Nanobody mutations against an Actinomycetes hydantoin racemase

Target, hydantoin racemase from Actinomycetes: MNTPPTRILYQSFTDPAVHQPYLKRLEAYLAEIAAPGVVYEVRGISPADTQLGRLSELRCGVQSVEGIVAAEAEGFDAVLVGHFQDACLYEARTAVDIPVIGHGEASMLQACMLGGRIGLVTLDPVYLPWHREQIARYGLSSRVVDVRAFRLTPDQAVSAYDDESAYQSIKDTFVSLASTMVQESGVDVVMSAGGLFALLSADDHVEVPGALVANPTLLAVRQAEASVAISRAMGTPVSRGGTFARATQQAVDELLTLVKGTR

Starting nanobody, numbered sequentially along the chain: EVQLVESGGGLVQAGGSLRLSCAASGSIFSEGIVGWYRQAPGKQRVVVASITKNGYIYYSNSVKGRFTISRDNAKNTVYLQMNSLKPEDTAVYYCWLKRNVGRDYWGQGTQVTVSS

Predicted complex (target, then binder):
């Protein structure tokens, strides 16, 4: 019997028209690390998340929900929201009956099994309040104890994929920030708050004395795969009794109509 | 155990039409996504069309505009109306039911052959 593979959508907030080198490398990486019987499909968003701030996160998140509803109809088994800020993660979970995994939530929860005190390095200081809100929302304030910033734009990080000198500079900054978190905050696991550096450094051995350097994309991928199995066994991806109560069809349809009107 | 039984396949000339039906036994039909895959000789089984329990529909690009999927939850049946058939539509067509719990369910398949 030839059983079709488990299909997981990786919803990136990058633009396929602009970010092809990143997207091609991400597709290759996901194919390399996928569990047996699992295939990933990567989709971007247009326009991409190149504007920093809460309004851009809202817009991208709403478009992501549209993509997630479509993915369920298309027969995907799960969606991994490939954006550490987890924009509209909770909202998406109310709209579909397949697992929706947040890159930030999943990687932070998984990191808690790797060490006692987790540190994050995010791209830009503008995200520091976002991550602190996420950490508090997920109940992780005693576990994710420090967040620092590279001071990079997404475009700068992506450009380093073809520039070894730029990569080495970014890596040195990561190691410096992470070492400070080990010294000042007792961090014993460190990871980027996002997939851009994680993919950029995936083939490298990045060392920080005193801490494990975790790959948040790998952690989130493994959680998405586990969540498919768990959902199949339990009959539901999430509880519908509270936070993730099922949205009405009318609420979903109203959102979808709004998104189509902005295209 | 759920069983899915396809009917309506056969031989048709290019430009013609066929309607596939799939009847499901058991009570789980209305809870899932139902649809159709097809498998041409030597190729992978690929999705053709599907419809969620809430009525959201997917069509592959190769059939969009020519095929229409519908479901009748009262009869536990999914239909595929195939118009403007082309030789490249020749394949075994499988009825498919995807649930949140457990495994997917597949019919035994029905042959559709489109002569040039």
């Amino acid at each position: 019997m030839n059983t079709p593979p488990t299909r997981i959508l990786y919803q990136s907030f990058t633009d396929p028209a602009v970010h092809q080198p990143y997207l091609k490398r991400l597709e290759a990486y996901l194919a390399e690390i996928a569990a047996p019987g699992v295939v990933y499909e990567v989709r971007g968003i247009s326009p991409a998340d190149t504007q920093l701030g809460r309004l851009s996160e809202l817009r991208c998140g709403v478009q992501s929900v549209e993509g997630i509803v479509a993915a369920e109809a298309e027969g995907f088994d799960a969606v991994l929201v490939g954006h550490f800020q987890d924009a509209c993660l909770y909202e998406a979970r109310t709209a579909v009956d397949i697992p929706v995994i947040g890159h930030g939530e999943a990687s932070m929860l998984q990191a808690c099994m790797l060490g006692g005190r987790i540190g994050l390095v995010t791209l830009d200081p503008v995200y520091l309040p976002w991550h602190r809100e996420q950490i508090a929302r997920y109940g992780l304030s005693s576990r994710v104890v420090d967040v620092r910033a590279f001071r990079l734009t997404p475009d700068q990080a992506v450009s380093a994929y073809d520039d070894e000198s730029a990569y080495q500079s970014i890596k040195d900054t990561f190691v410096s920030l992470a070492s400070t978190m080990v010294q000042e905050s007792g961090v014993d696991v460190v990871m980027s708050a996002g997939g851009l550096f994680a993919l950029l450094s995936a083939d490298d051995h990045v060392e920080v004395p005193g801490a494990l350097v975790a790959n948040p994309t790998l952690l989130a991928v493994r959680q998405a795969e586990a969540s498919v199995a768990i959902s199949r066994a339990m009959g539901t991806p999430v509880s519908r009794g509270g936070t993730f109560a099922r949205a009405t069809q009318q609420a979903v349809d109203e959102l979808l109509t709004l998104v189509k009107g902005t295209r | 155990e759920v069983q899915l039984v396809e009917s309506g396949g056969g031989l048709v000339q290019a430009g013609g039409s066929l309607r596939l039906s799939c009847a499901a036994s058991g009570s789980i039909f209305s809870e899932g996504i139902v649809g159709w895959y097809r498998q041409a000789p030597g190729k992978q089984r690929v999705v053709v069309a599907s419809i969620t329990k809430n009525g959201y529909i997917y069509y592959s690009n190769s059939v969009k505009g020519r095929f229409t999927i519908s479901r009748d939850n009262a009869k536990n049946t999914v239909y595929l109306q195939m118009n403007s058939l082309k030789p490249e539509d020749t394949a075994v067509y499988y009825c498919w039911l995807k649930r949140n719990v457990g495994r997917d369910y597949w019919g035994q398949g029905t042959q559709v052959t489109v002569s040039s």

All structures and binding outcomes here were predicted from computer models, not measured.

1. I33V+Y58I appeared detrimental to predicted binding compared with the starting nanobody, which stayed the reference (the best design so far). I33 in CDR1 had rested against target E72, and Y58 in CDR2 against target A73 and E74, all on one helix. Both replacements were smaller and may have covered that helix less well, but the variant could not be placed reliably, so this was only an inference.

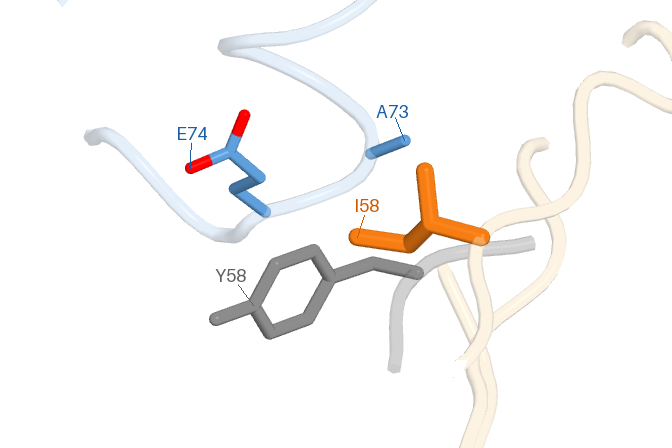
Y58I beside target A73 and E74, with the old side chain in gray, the new one in orange and target residues in blue. The close-ups each come from a single predicted structure, whose polar contacts are dashed; the discussion ignores those that don't recur across predictions.

2. Following N100Y+G102E, the binder was expected to bind less tightly, and both mutations were dropped. In CDR3, N100 had touched target G235, while G102 had formed a backbone-to-backbone hydrogen bond with target R232. No dependable complex emerged. An aromatic ring may have crowded the loop, or replacing glycine may have restricted a backbone shape it needed.

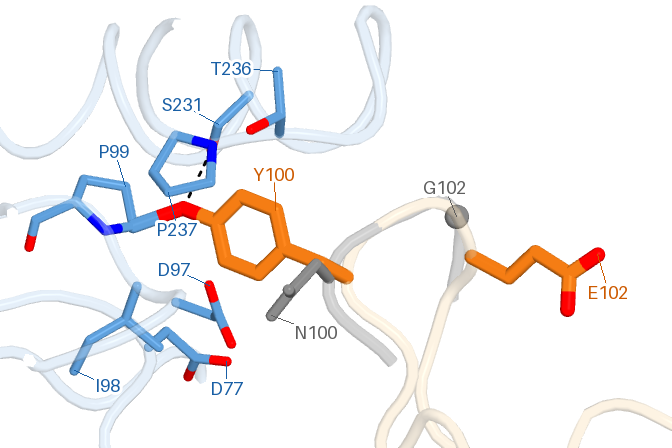
N100Y+G102E with target D77, D97, I98, P99 and S231.

3. The computed outcome of K98R+G102Y was a loss of binding, so the reference stood. K98 in CDR3 had formed a salt bridge with target D77, despite lying near the positive R232. Arginine kept the charge but added bulk, and tyrosine replaced the glycine whose backbone had bonded to R232. The binding geometry was left uncertain, and the two effects could not be separated.

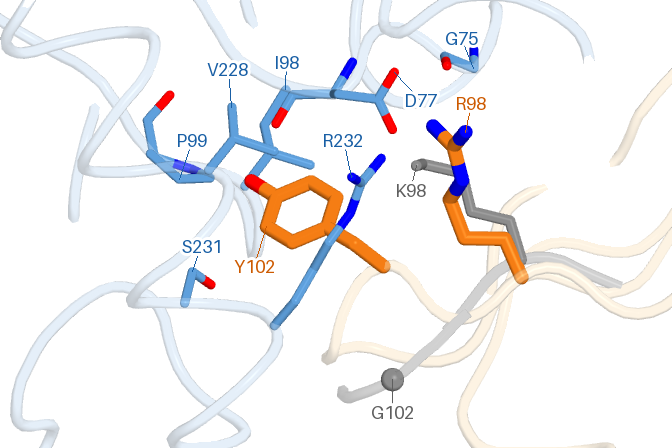
K98R+G102Y laid onto the earlier design's pose, near target G75, D77 and R232.

4. Binding-wise, the I33V+Y58L+N100Q variant was predicted to be improved, and it became the reference. V33 touched target A73 as well as E72, and L58 kept tyrosine's contacts with A73 and E74. Q100, one methylene longer than asparagine, traded the G235 contact for a hydrogen bond to the backbone of target D97.

Elsewhere, binder Y37 bonded to the E74 backbone, T52 met E72 and N54 met R246. The salt bridge from binder K53 to D97 disappeared, as did Y56's contacts with target V252 and D253. No single mutation could be credited, although I33V, also present in design 1, was evidently tolerable in the right company.

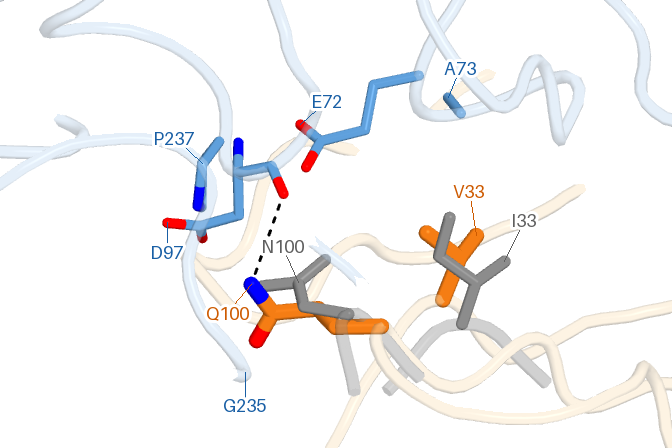
I33V and N100Q with target E72, A73, D97 and G235.

5. Judged against the reference, N54G+I57T+L58Y conferred greatly diminished binding in the model and was discarded. All three mutations lay in CDR2. N54 had leaned on target R246 and hydrogen-bonded to Q249 and the A247 backbone, I57 had made no lasting contact, and L58 had covered A73 and E74. Glycine removed a polar side chain and tyrosine restored a large ring, but without a trustworthy structure the cause stayed open.

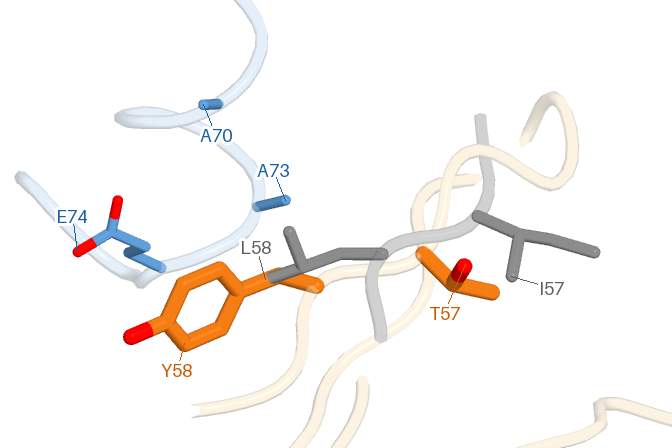
I57T and L58Y near target A70, A73 and E74.

6. S50R+W96Y appeared strongly detrimental to predicted binding and was not kept. S50 in CDR2 had hydrogen-bonded to the backbone of target A73, and W96 in CDR3 had lain against E74 and G75, where the helix ran into a loop. The variant found no convincing placement. Arginine was plausibly too long for serine's niche, even with glutamates nearby, and tyrosine offered less surface than tryptophan.

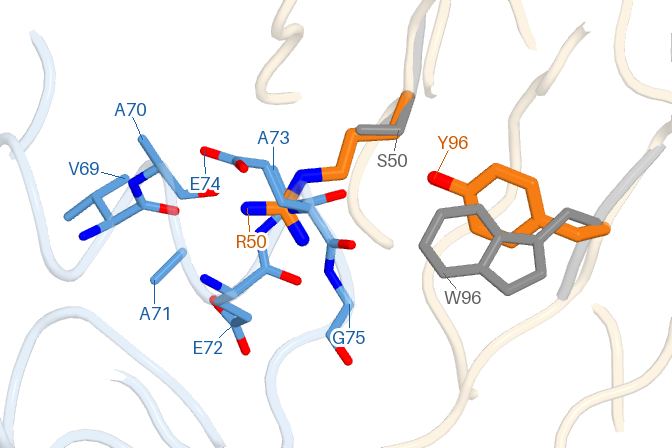
S50R+W96Y laid onto the earlier design's pose, beside target E72, A73, E74 and G75.

7. Following N54W+L58N, the binder was expected to bind far less tightly, leaving the reference unchanged. Tryptophan replaced the small amide that had bonded to target A247 and Q249, while asparagine put a polar group where leucine had covered A73 and E74. Crowding at 54 and lost nonpolar contact at 58 were both reasonable explanations, but the modelled complex was too uncertain to confirm either.

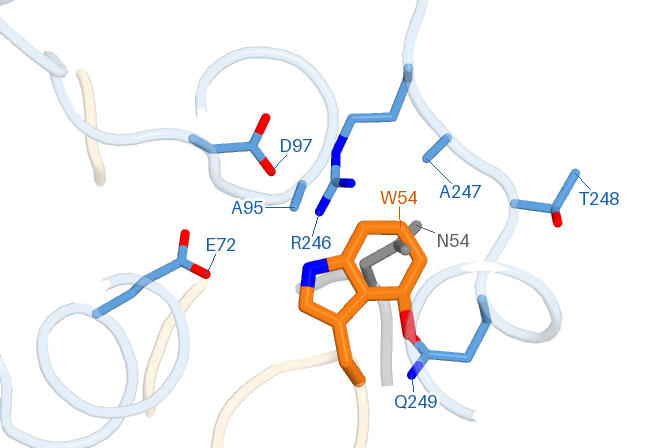
N54W near target R246, A247 and Q249.

8. The computed outcome of N54G+R103P was a gain in binding, and both mutations were carried forward. G54 gave up asparagine's hydrogen bonds and only grazed target D97, R246 and Q249. Position 103 in CDR3 had no persistent target contact as either residue, so the contacts did not explain the gain. Glycine may have eased the CDR2 turn, or proline may have stiffened CDR3. The result also suggested that N54G had not been the sole problem in design 5.

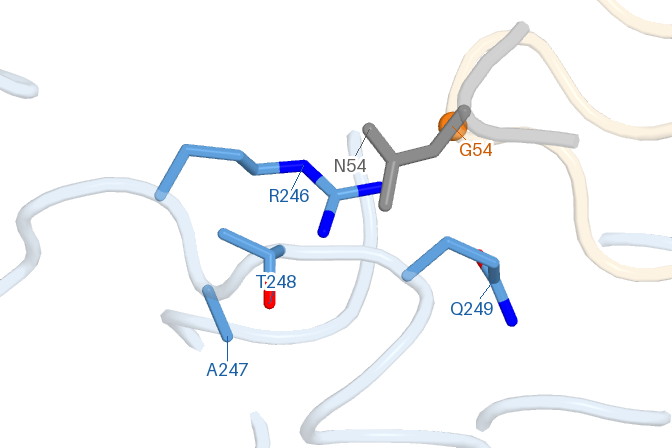
N54G beside target R246, A247 and Q249.

9. Binding-wise, the L58Q+V101S variant was predicted to be severely impaired, and it was set aside. L58 had sat on target A73 and E74, and V101 in CDR3 against R232. Both mutations exchanged a hydrophobic side chain for a polar one, and no reliable binding mode remained. Together with design 7, this hinted that an amide was a poor cover for the A73 methyl group, though neither design changed position 58 alone.

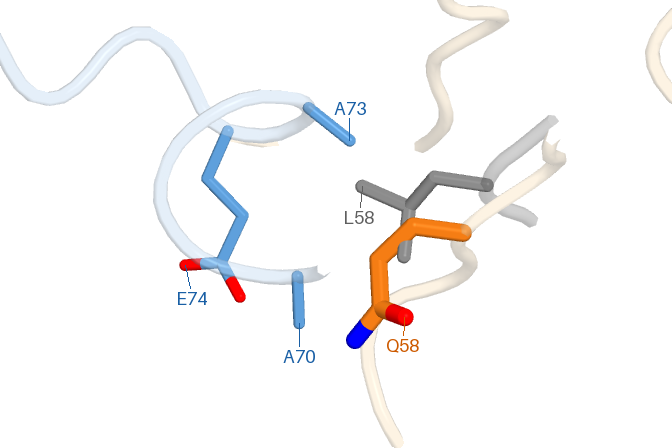
L58Q near target A70, A73 and E74.

10. Judged against the reference, V33Y+G55F conferred much weaker predicted binding and was rejected. V33 had fitted against target E72 and A73, while G55 in CDR2 had only brushed Q249. Two large rings probably demanded more room than these sites offered, and losing G55 may also have strained the turn. The model gave no firm placement against which to check this.

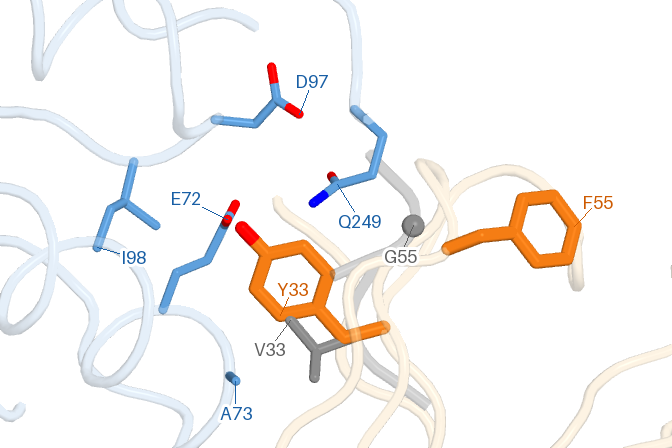
V33Y+G55F laid onto the earlier design's pose, near target E72, A73 and Q249.

11. G32S+V101G appeared strongly beneficial to predicted binding, and this design became the reference. Position 32 in CDR1 made no regular target contact before or after. At 101, valine's contact with target R232 gave way to a hydrogen bond from the glycine backbone to D77. Binder Q100 gained a bond to the D77 backbone and W96 gained contact with E74, although R99 came near the like-charged R232.

Removing the branched side chain probably let CDR3 settle closer to D77. Glycine's backbone freedom may have mattered too, since serine had brought no gain in design 9. An indirect contribution from S32 could not be excluded.

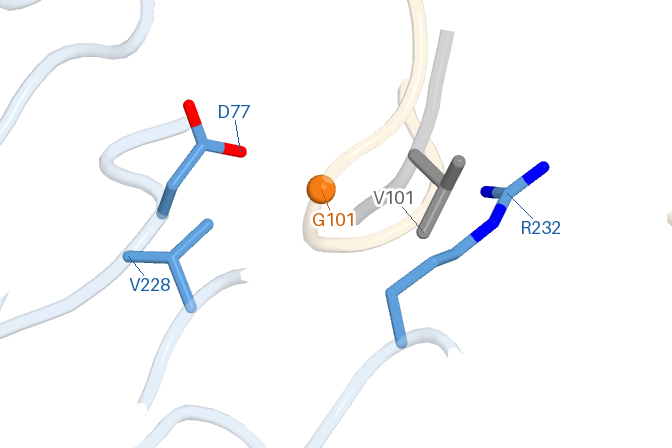
V101G with target D77, V228 and R232, the old binder laid onto the new pose.

12. Following G55L+Y56R, the binder was expected to bind much less tightly, so neither mutation was retained. Y56 in CDR2 had spread across target V69, A70, A73 and L256, with its backbone hydrogen-bonded to Q249. That nonpolar patch seemed much better suited to an aromatic ring than to charged arginine. Leucine also added bulk where G55 had only skimmed Q249, and the resulting complex was poorly defined.

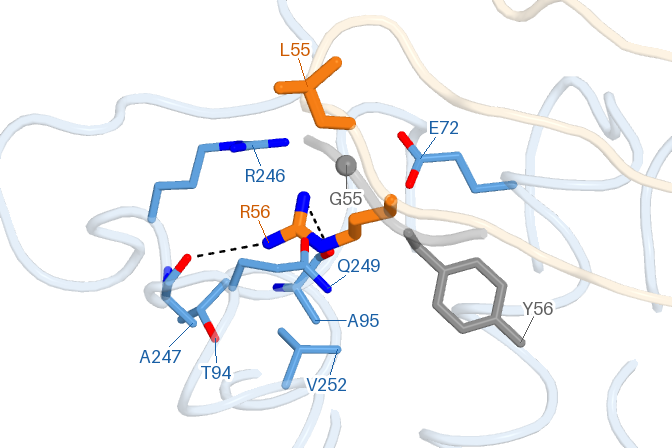
G55L+Y56R near target E72, R246, Q249 and V252.

13. The computed outcome of G54D+R99E was a large loss of binding, and the reference stayed. Reversing the charge of R99 in CDR3 might have relieved repulsion from target R232, and D54 might have paired with R246. However, both new acids entered a site that also held target D77 and D97, the latter close to G54. Repulsion was a possible cause, though no credible structure was obtained.

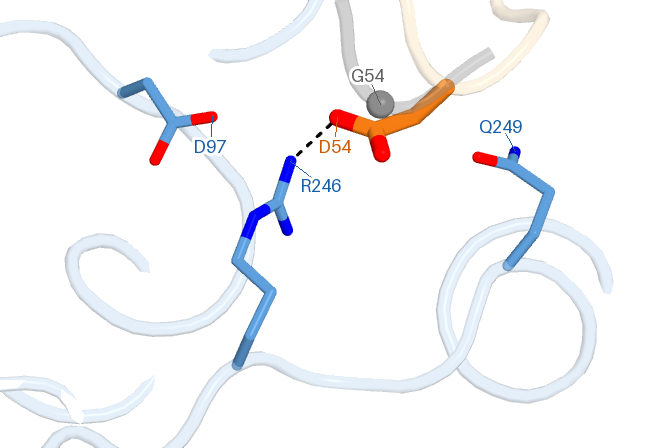
G54D near target D97, R246 and Q249.

14. Binding-wise, the G54S+Q100D variant was predicted to be heavily impaired and was not adopted. Q100 had hydrogen-bonded to target S231 and the backbones of D77, V228 and R232, while nestling against D77, I98 and P99. D100 touched D97 and I98 but lost those bonds and put its negative charge near target E72 and D97. The bond from binder G101 to D77 also vanished.

S54 gained a hydrogen bond to Q249, the K53 salt bridge and Y37 hydrogen bond returned, and R99 no longer sat near R232. These changes evidently did not compensate, making the shorter, acidic side chain at 100 the likelier cause.

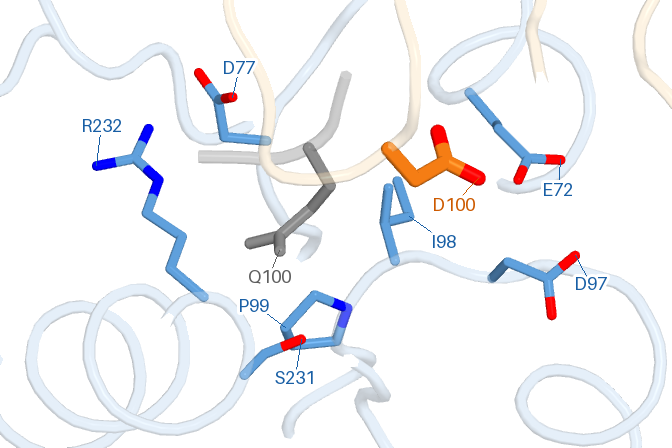
Q100D among target E72, D77, D97, I98, S231 and R232.

15. Judged against the reference, V33I+D104V conferred sharply diminished binding in the model and was dropped. I33 kept target E72 but lost A73, and position 104 in CDR3 had no consistent target contact either way. Binder T52 lost E72 and Q100 lost its bond to the D77 backbone, while Y37 bonded to the E74 backbone and R99 moved away from R232. Isoleucine's extra carbon may have disturbed the fit on the helix, or V104 may have reshaped CDR3.

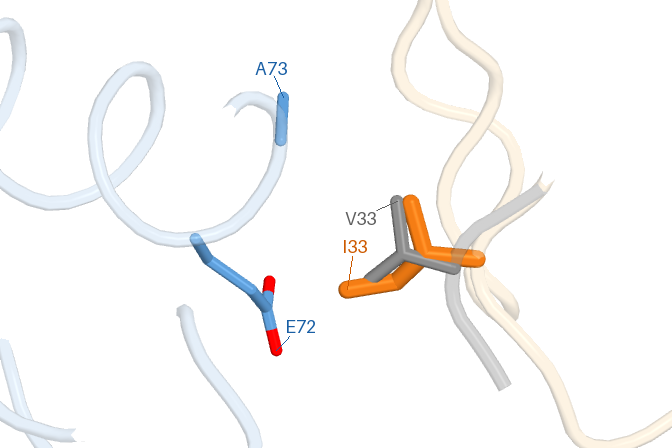
V33I beside target E72 and A73.

16. L58Y+Q100N, which restored two starting residues, appeared highly detrimental to predicted binding and was not kept. Y58 touched target E74 but not A73, and N100 merely rested on D97, without glutamine's hydrogen bonds. The binder shifted, losing the contacts of T52 with E72, the Y56 backbone with Q249 and W96 with E74. Binder Y94 reached target M1 and K98 bonded to the F76 backbone, but K53 approached the like-charged R246. Asparagine was probably too short for glutamine's role, though tyrosine may have contributed to the shift.

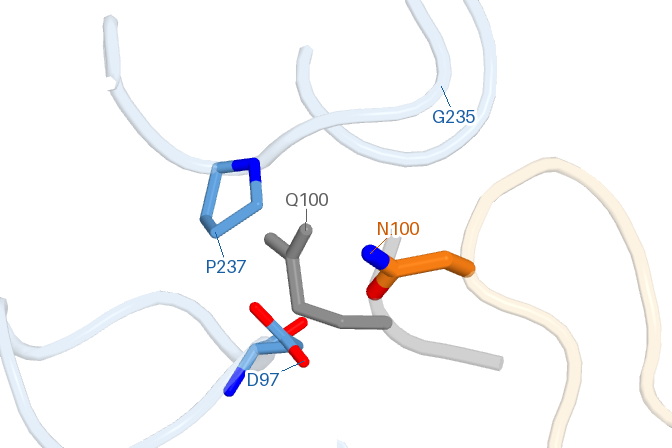
Q100N with target D97, G235 and P237, the old binder laid onto the new pose.

The best overall was design 11, carrying G32S+I33V+N54G+Y58L+N100Q+V101G+R103P. Its interface was modelled with confidence, and it was predicted to bind far better than the starting nanobody.

Final sequence: EVQLVESGGGLVQAGGSLRLSCAASGSIFSESVVGWYRQAPGKQRVVVASITKGGYILYSNSVKGRFTISRDNAKNTVYLQMNSLKPEDTAVYYCWLKRQGGPDYWGQGTQVTVSS

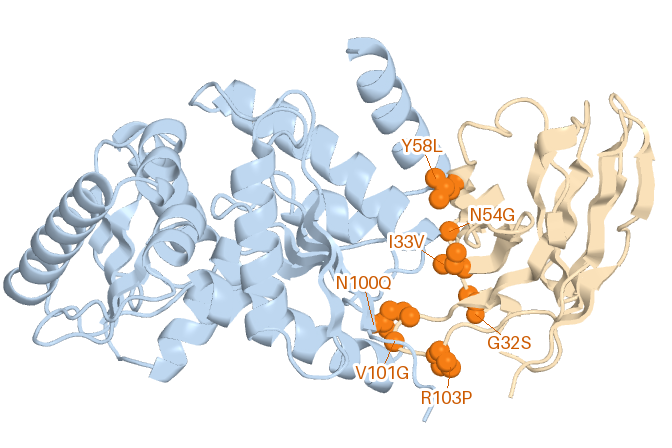
The final complex, with the target in pale blue, the binder in pale orange and side chains differing from the start as orange spheres.

The predictions favored a close, mostly nonpolar fit over the target helix from V69 to E74. Compact V33 and T52 met E72 and A73, small polar S50 bonded to the A73 backbone, and aliphatic L58 covered A73 and E74. Aromatic Y56 filled the patch reaching L256, while W96 covered E74 and G75. Around target D77, they favored a positive K98, a glutamine at 100 long enough to reach S231 and nearby backbone groups, and a glycine at 101 that let the backbone hydrogen-bond.

Because mutations always came in groups, the warnings were tentative. The predictions disfavored larger side chains at 33 and 50, amides at 58, arginine at 56, shorter or acidic residues at 100, and replacing the glycines at 54, 55 and 102. Above all, they favored side chains sized to their sites, with no added negative charge near target E72, D77 and D97.